Target, dephospho-CoA kinase from Bacteroidota: MIKIGLTGNLGSGKSTVAKVFETFGFRILDADAMAKQLYLIPDIRKQVESLLHVSIVKADNTINYQIIADYYFNKPGIYSALNKILYPELQKNIEAEITAQKDNVIVEAAMLYEINMQPLFDYVITVSTPMEERMQRVYKRNGSSREQFMEREKLQSPAEWKETQADFIVRNDERSSVIAQVNNIIKSLK

Starting minibinder: HETDEERRARLRVRLSDELSFALRQQHVAERKRQGKPVTPKAVSGFYDAIAEPVRAFVARLVQ

In silico complex, binder last:
């Protein structure tokens, strides 16, 4: 069983690359979605509410992700403290999910390098897309301004640095085929 | 400041991937009808086999 970590900075199009790996029989695990599920765990919720000093649950008993995001981006120290609460449990859950798999696995993780997930994987792949193109994609998707894009981008390690660290780079800029690049990577794996 | 030709070139790449992805679904169905396994090697071989025909078709389709 091969374990691959797939990352990329905001707007790079990781999911497009993951879908191509899925055609080769890879099981796709979405670490970002798994992280959101952690807030449903009572002990995690209690720690987060203690940190933020507000309830994170709406009247309908669902998680208020917007209020968490507001504190994350606007209050000093919240980013680091939330990471310390969430990421040990996230890593444990990802390891459990990988161990349960029979198939080769791709784990999509936007913050793969920022939370040092590299040891979980046999290979790390970064999706590379020029910043201007990433900005345009994010604007088309949700109307984010350049300023909003840059605020989120600065929470990630530089994309160029990730390209020096990853085992493989997949360019998702429509200048070369993503399928061809993934096919070549598949051929090179042990 | 993207030229018209640069835009068409990017469209050709995108359409080639979309077509190859769709053709993969037909390939899986055909192998199942033949009782053959759908393995990473078989998928890789399929993508290799269709690469030039798909490129050539899309080149004619996009001016």

All structures and binding effects here are computed predictions, not experimental findings.

The starting design is the first template, the best design so far. Its Asp17, in helix 1, hydrogen-bonds to the target's Ser177 and Val178 backbone and touches Ile179. Its Tyr47, in helix 2, hydrogen-bonds to target Thr23 and rests on Phe24 and Ile179. Do Asp17→Glu and Tyr47→Ser together give a stronger binder, a weaker one, or no change?

Prediction: A much weaker binder. The candidate has no reliable bound position. A longer acid and the loss of an aromatic ring could each do harm, but their effects cannot be separated here.

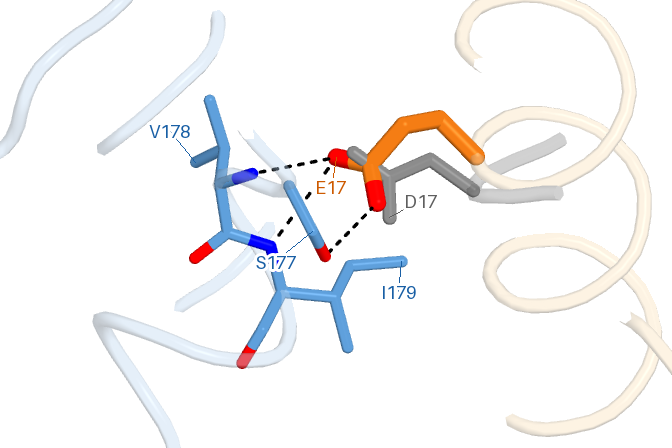
Asp17→Glu beside target Ser177, Val178 and Ile179, with the old side chain gray, the new one orange and target residues blue. Only one of the repeated predictions is pictured each time, with dashes for its possible hydrogen bonds; the text goes by what most predictions agree on, which may be fewer bonds.

The binder's Pro40, in helix 2, only grazes target Phe24. Would Pro40→Leu strengthen the grip?

Prediction: No, it weakens it greatly. Leucine reaches target Phe24, Phe26 and Ile186, but binder Tyr47 loses Thr23 and Phe24. In this template, the added bulk may disturb more than it contributes.

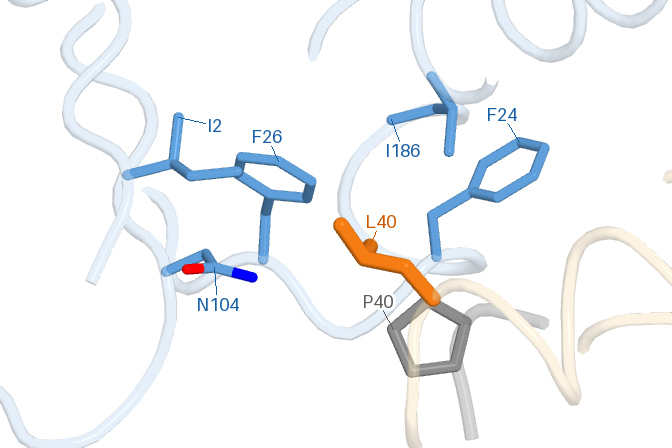
Pro40→Leu with target Phe24, Phe26 and Ile186.

The binder's Ser44, also in helix 2, hydrogen-bonds to target Asn183. Is Ser44→Asp likely to strengthen binding?

Prediction: Yes, likely, and this candidate becomes the template. Aspartate gives up that bond and merely brushes target Phe24, so the benefit may come from reseating helix 1. Binder Val13 gains Ser177, Ser20 meets Ile179 and Asp17 bonds to the Ile179 backbone, although Val13 and Arg14 leave Glu174.

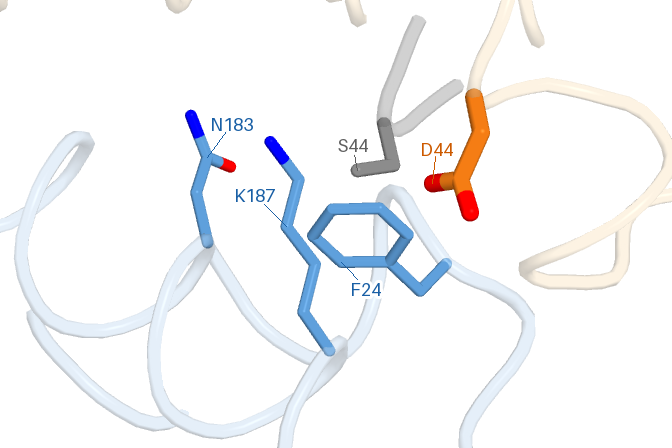
Ser44→Asp with target Phe24, Asn183 and Lys187.

Binder Arg14, in helix 1, now has no steady partner, and Asp44 skims target Phe24. After Arg14→Ala and Asp44→Ser, does the binder bind more or less avidly?

Prediction: Far less avidly, it seems. Ser44 regains target Asn183, but the contacts helix 1 had just gained disappear. Ala14 hardly reaches Glu174 and cannot form the salt bridge that arginine made alongside Ser44 in the starting design. That may matter, though both substitutions could contribute.

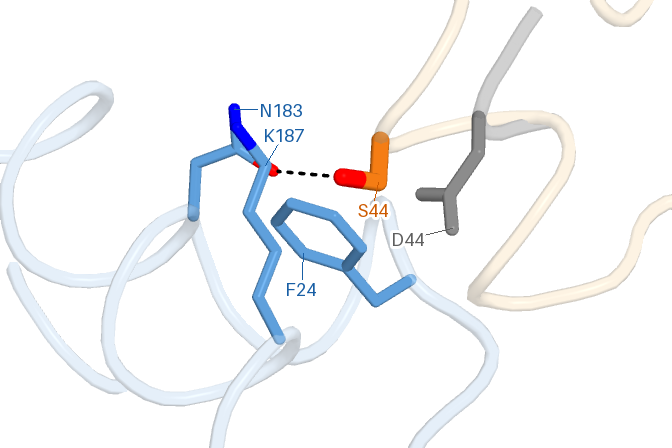
Asp44→Ser with target Phe24, Asn183 and Lys187.

The binder's Val13, in helix 1, lies against the target loop at Arg175, Ser176 and Ser177. True or false: Val13→Ala makes a weaker binder?

Prediction: True, much weaker. Alanine keeps no steady contact, and binder Arg24 also loses target Ile179. Valine's branched side chain probably supplies the bulk needed to seat the helix on this loop.

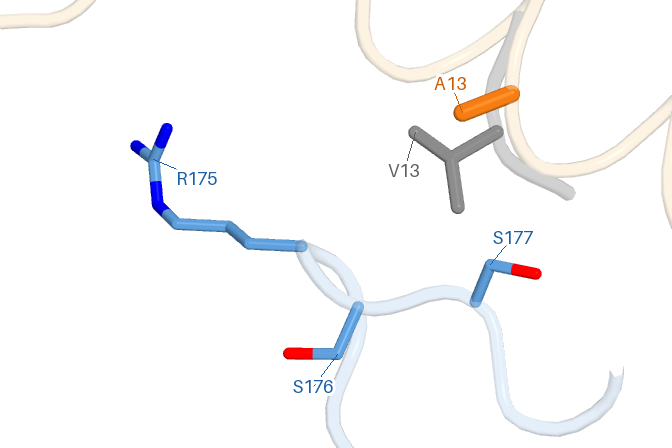
Val13→Ala with target Arg175, Ser176 and Ser177.

Binder Asp17 hydrogen-bonds to target Ser177 and to the backbone of Val178 and Ile179, where a helix begins. Which bin fits Asp17→Glu alone: stronger, weaker or unchanged?

Prediction: Weaker, by a wide margin. Glutamate keeps the same bonds, but binder Val13 loses Ser177 and Ser20 loses Ile179. An acid suits the exposed backbone NH groups at the start of a helix, yet the longer one may hold the binder too far away.

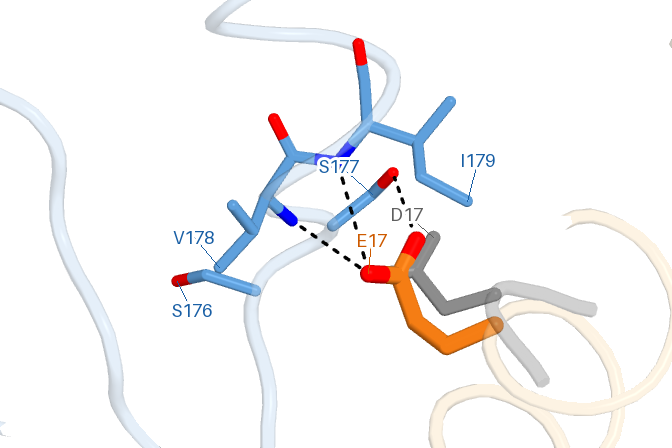
Asp17→Glu with target Ser176, Ser177, Val178 and Ile179.

In this template, binder Pro40 sits against target Phe24 and Ile186. Would Pro40→Glu tighten the hold?

Prediction: No, it loosens it considerably. Glutamate keeps Phe24 but loses Ile186, and binder Ser20 slips off Ile179. A charge is probably a poor match for this hydrophobic patch.

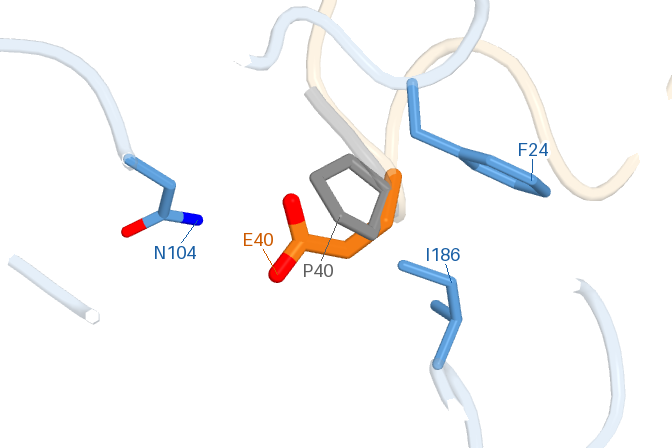
Pro40→Glu with target Phe24, Asn104 and Ile186.

The binder's Phe21, in helix 1, covers Lys19, Val20 and Thr23 on a target helix. Is Phe21→Asn likely to improve binding?

Prediction: No, it probably weakens it severely, and no dependable complex emerges. A small polar amide is presumably unable to replace the ring's nonpolar cover.

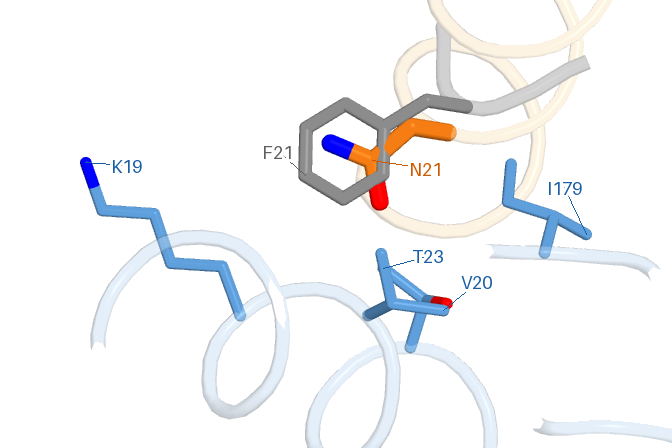
Phe21→Asn with target Lys19, Val20, Thr23 and Ile179.

If that same binder ring, lying on target Lys19, Val20 and Thr23, is replaced through Phe21→Val, is binding more or less avid?

Prediction: Less avid, it seems, though the drop is smaller than with asparagine. Valine touches only target Ile179. Binder Arg14 recovers its salt bridge to Glu174, while Val13 loses Ser177 and Ser20 loses Ile179. Valine is hydrophobic but probably too short to reach Val20.

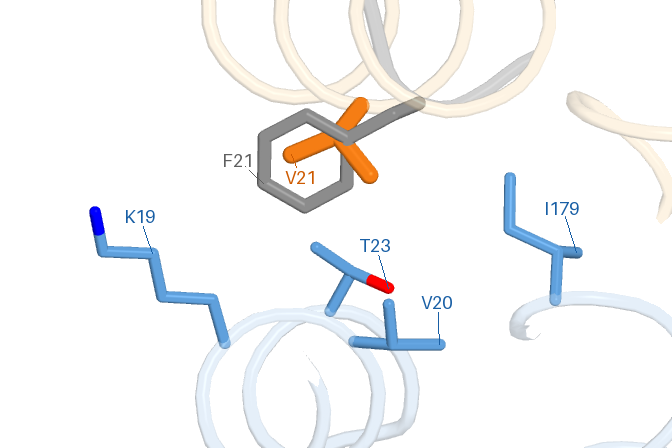
Phe21→Val with target Lys19, Val20, Thr23 and Ile179.

Binder Arg24, in helix 1, hydrogen-bonds to target Thr23 and Asn183 and lies along Thr23, Phe24 and Ile179. True or false: Arg24→Glu weakens binding?

Prediction: True, and sharply. Glutamate still touches Thr23 and Phe24 but loses the hydrogen bonds and Ile179, and binder Asp17 loses its bond to the Ile179 backbone. The shorter acid likely brings a charge onto a largely nonpolar surface with nothing to compensate.

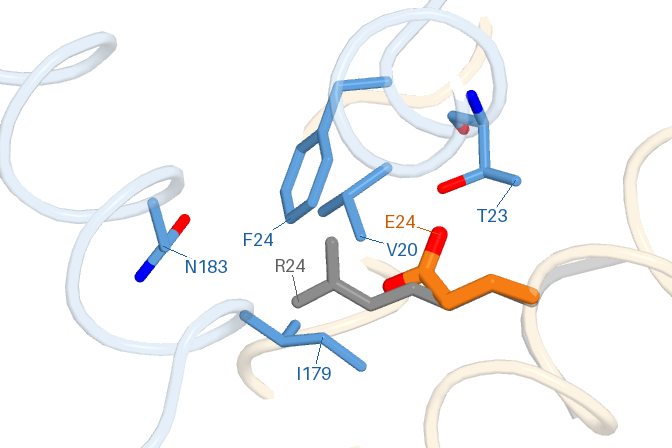
Arg24→Glu with target Thr23, Phe24, Ile179 and Asn183.

Binder Phe21 covers target Lys19, Val20 and Thr23, while Arg24 contacts Thr23, Phe24, Ile179 and Asn183. Do Phe21→Leu and Arg24→Met together count as stronger, weaker or no change?

Prediction: Stronger, and both carry into the new template. Leu21 rests on target Val20, Met24 lies on Thr23 and Phe24, and binder Arg14 pairs with Glu174 again. Flexible hydrophobic side chains may suit this surface well enough to outweigh arginine's lost hydrogen bonds. Neither substitution can be credited alone.

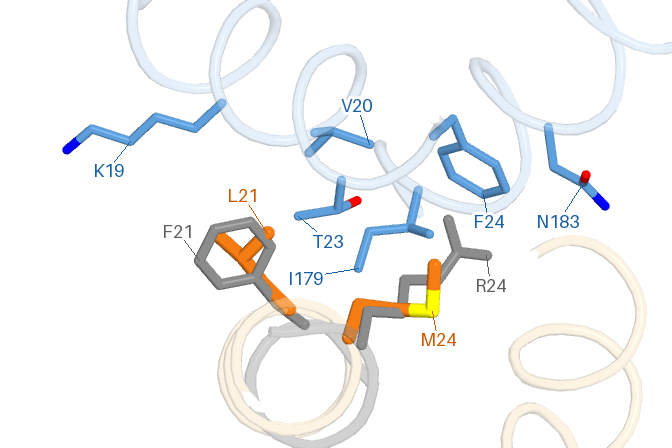
Phe21→Leu and Arg24→Met with target Val20, Thr23, Phe24 and Ile179.

Binder Asp44 now makes only glancing contact with target Asn183 and Lys187. Would Asp44→Ser strengthen the grip?

Prediction: Yes, and the template takes back serine. It hydrogen-bonds to Asn183, binder Leu21 gains Thr23, and both Leu21 and Met24 reach Ile179, although Pro40 leaves Phe24 and Ile186. Aspartate was favored alongside Phe21 and Arg24, so the better residue here apparently depends on how helix 1 sits.

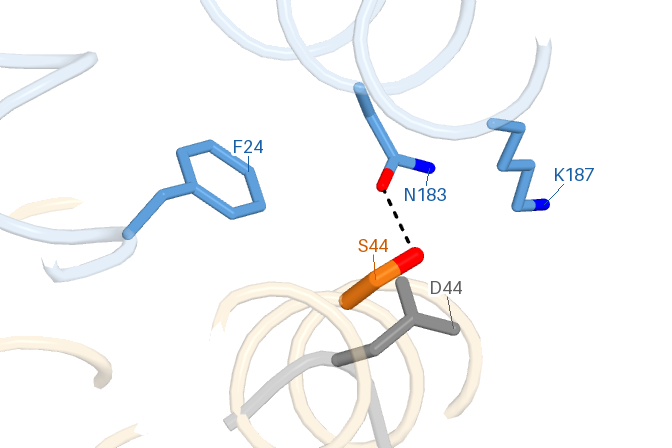
Asp44→Ser with target Phe24, Asn183 and Lys187.

Binder Tyr47 now leans on target Ile179, Ala180 and Asn183. Is Tyr47→Val likely to strengthen binding?

Prediction: No, it is probably neutral, and tyrosine stays. Valine touches target Phe24, Ile179 and Asn183, while binder Pro40 gains Ile186 and Leu21 loses Ile179. Nonpolar packing seems sufficient in this template, without the ring or hydroxyl.

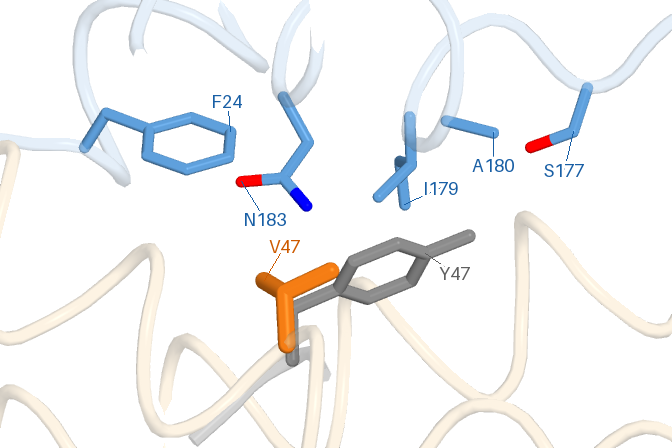
Tyr47→Val with target Phe24, Ile179, Ala180 and Asn183.

Binder Met24 spans target Thr23, Phe24 and Ile179. After Met24→Phe, does the binder hold on more or less avidly?

Prediction: Less avidly, it appears. Phenylalanine keeps Thr23 and Phe24 but misses Ile179. A rigid ring may be unable to bend between the two target helices as methionine does.

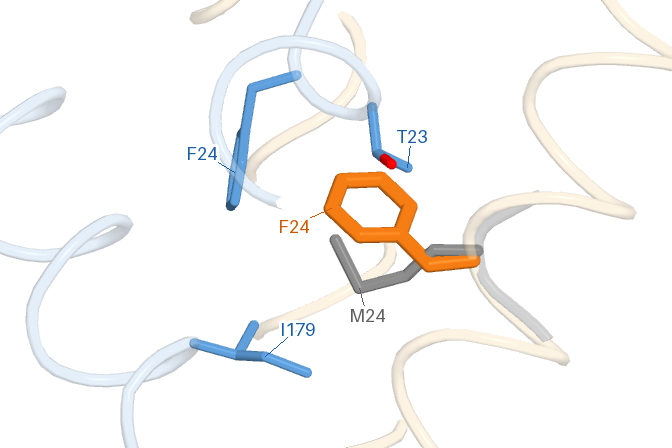
Met24→Phe with target Thr23, Phe24 and Ile179.

Binder Pro40 now touches target Phe26. True or false: Pro40→Leu makes this template a weaker binder?

Prediction: False; binding barely shifts, and proline stays. Leucine again reaches Phe24, Phe26 and Ile186, this time leaving other contacts intact. Binder Tyr47 no longer relies on Thr23 and Phe24, which may explain the tolerance. The contacts do not explain why the extra packing brings no gain.

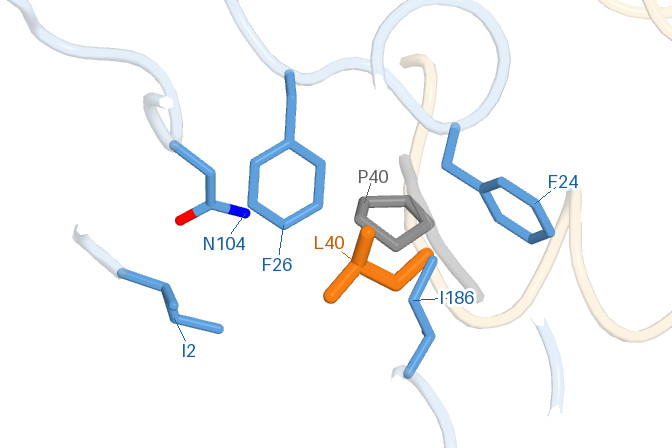
Pro40→Leu with target Phe24, Phe26 and Ile186.

The best design overall differs from the start only by Phe21→Leu and Arg24→Met. It has a confidently modelled interface and is predicted to bind far more strongly.

Final minibinder: HETDEERRARLRVRLSDELSLALMQQHVAERKRQGKPVTPKAVSGFYDAIAEPVRAFVARLVQ

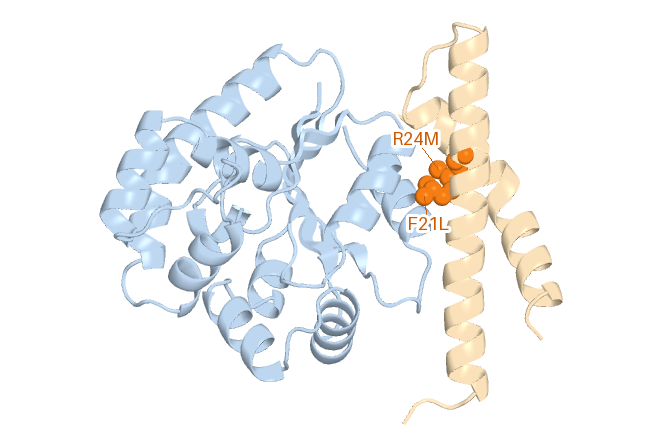
The final complex, with the target pale blue, the binder pale orange and the side chains that differ from the start as orange spheres.

What does this target want from a binder? The predictions favor a short acid and a snug hydrophobic fit along helix 1. Binder Asp17 bonds to target Ser177 and the backbone of Val178 and Ile179, while Val13 supports the helix on the neighboring loop. Binder Arg10 and Arg14 form salt bridges to Glu174, though neither is changed alone. Leu21 and Met24, favored as a pair, cover the target surface formed by Val20, Thr23, Phe24 and Ile179.

On helix 2, the predictions favor Ser44 bonding to target Asn183 once Leu21 and Met24 are present. In that setting, binder position 47 accepts tyrosine or valine, and position 40 accepts proline or leucine. Binder Val43 on Phe24 and Asp48 against Asn183 and Lys187 complete the modelled interface but are never varied.

The predictions argue against shrinking binder Val13, lengthening Asp17, placing a short or polar side chain at 21, putting glutamate at 24 or 40, or putting phenylalanine at 24. Added contacts alone do not promise a gain, and substitutions at 40 and 44 need judging afresh whenever the template changes.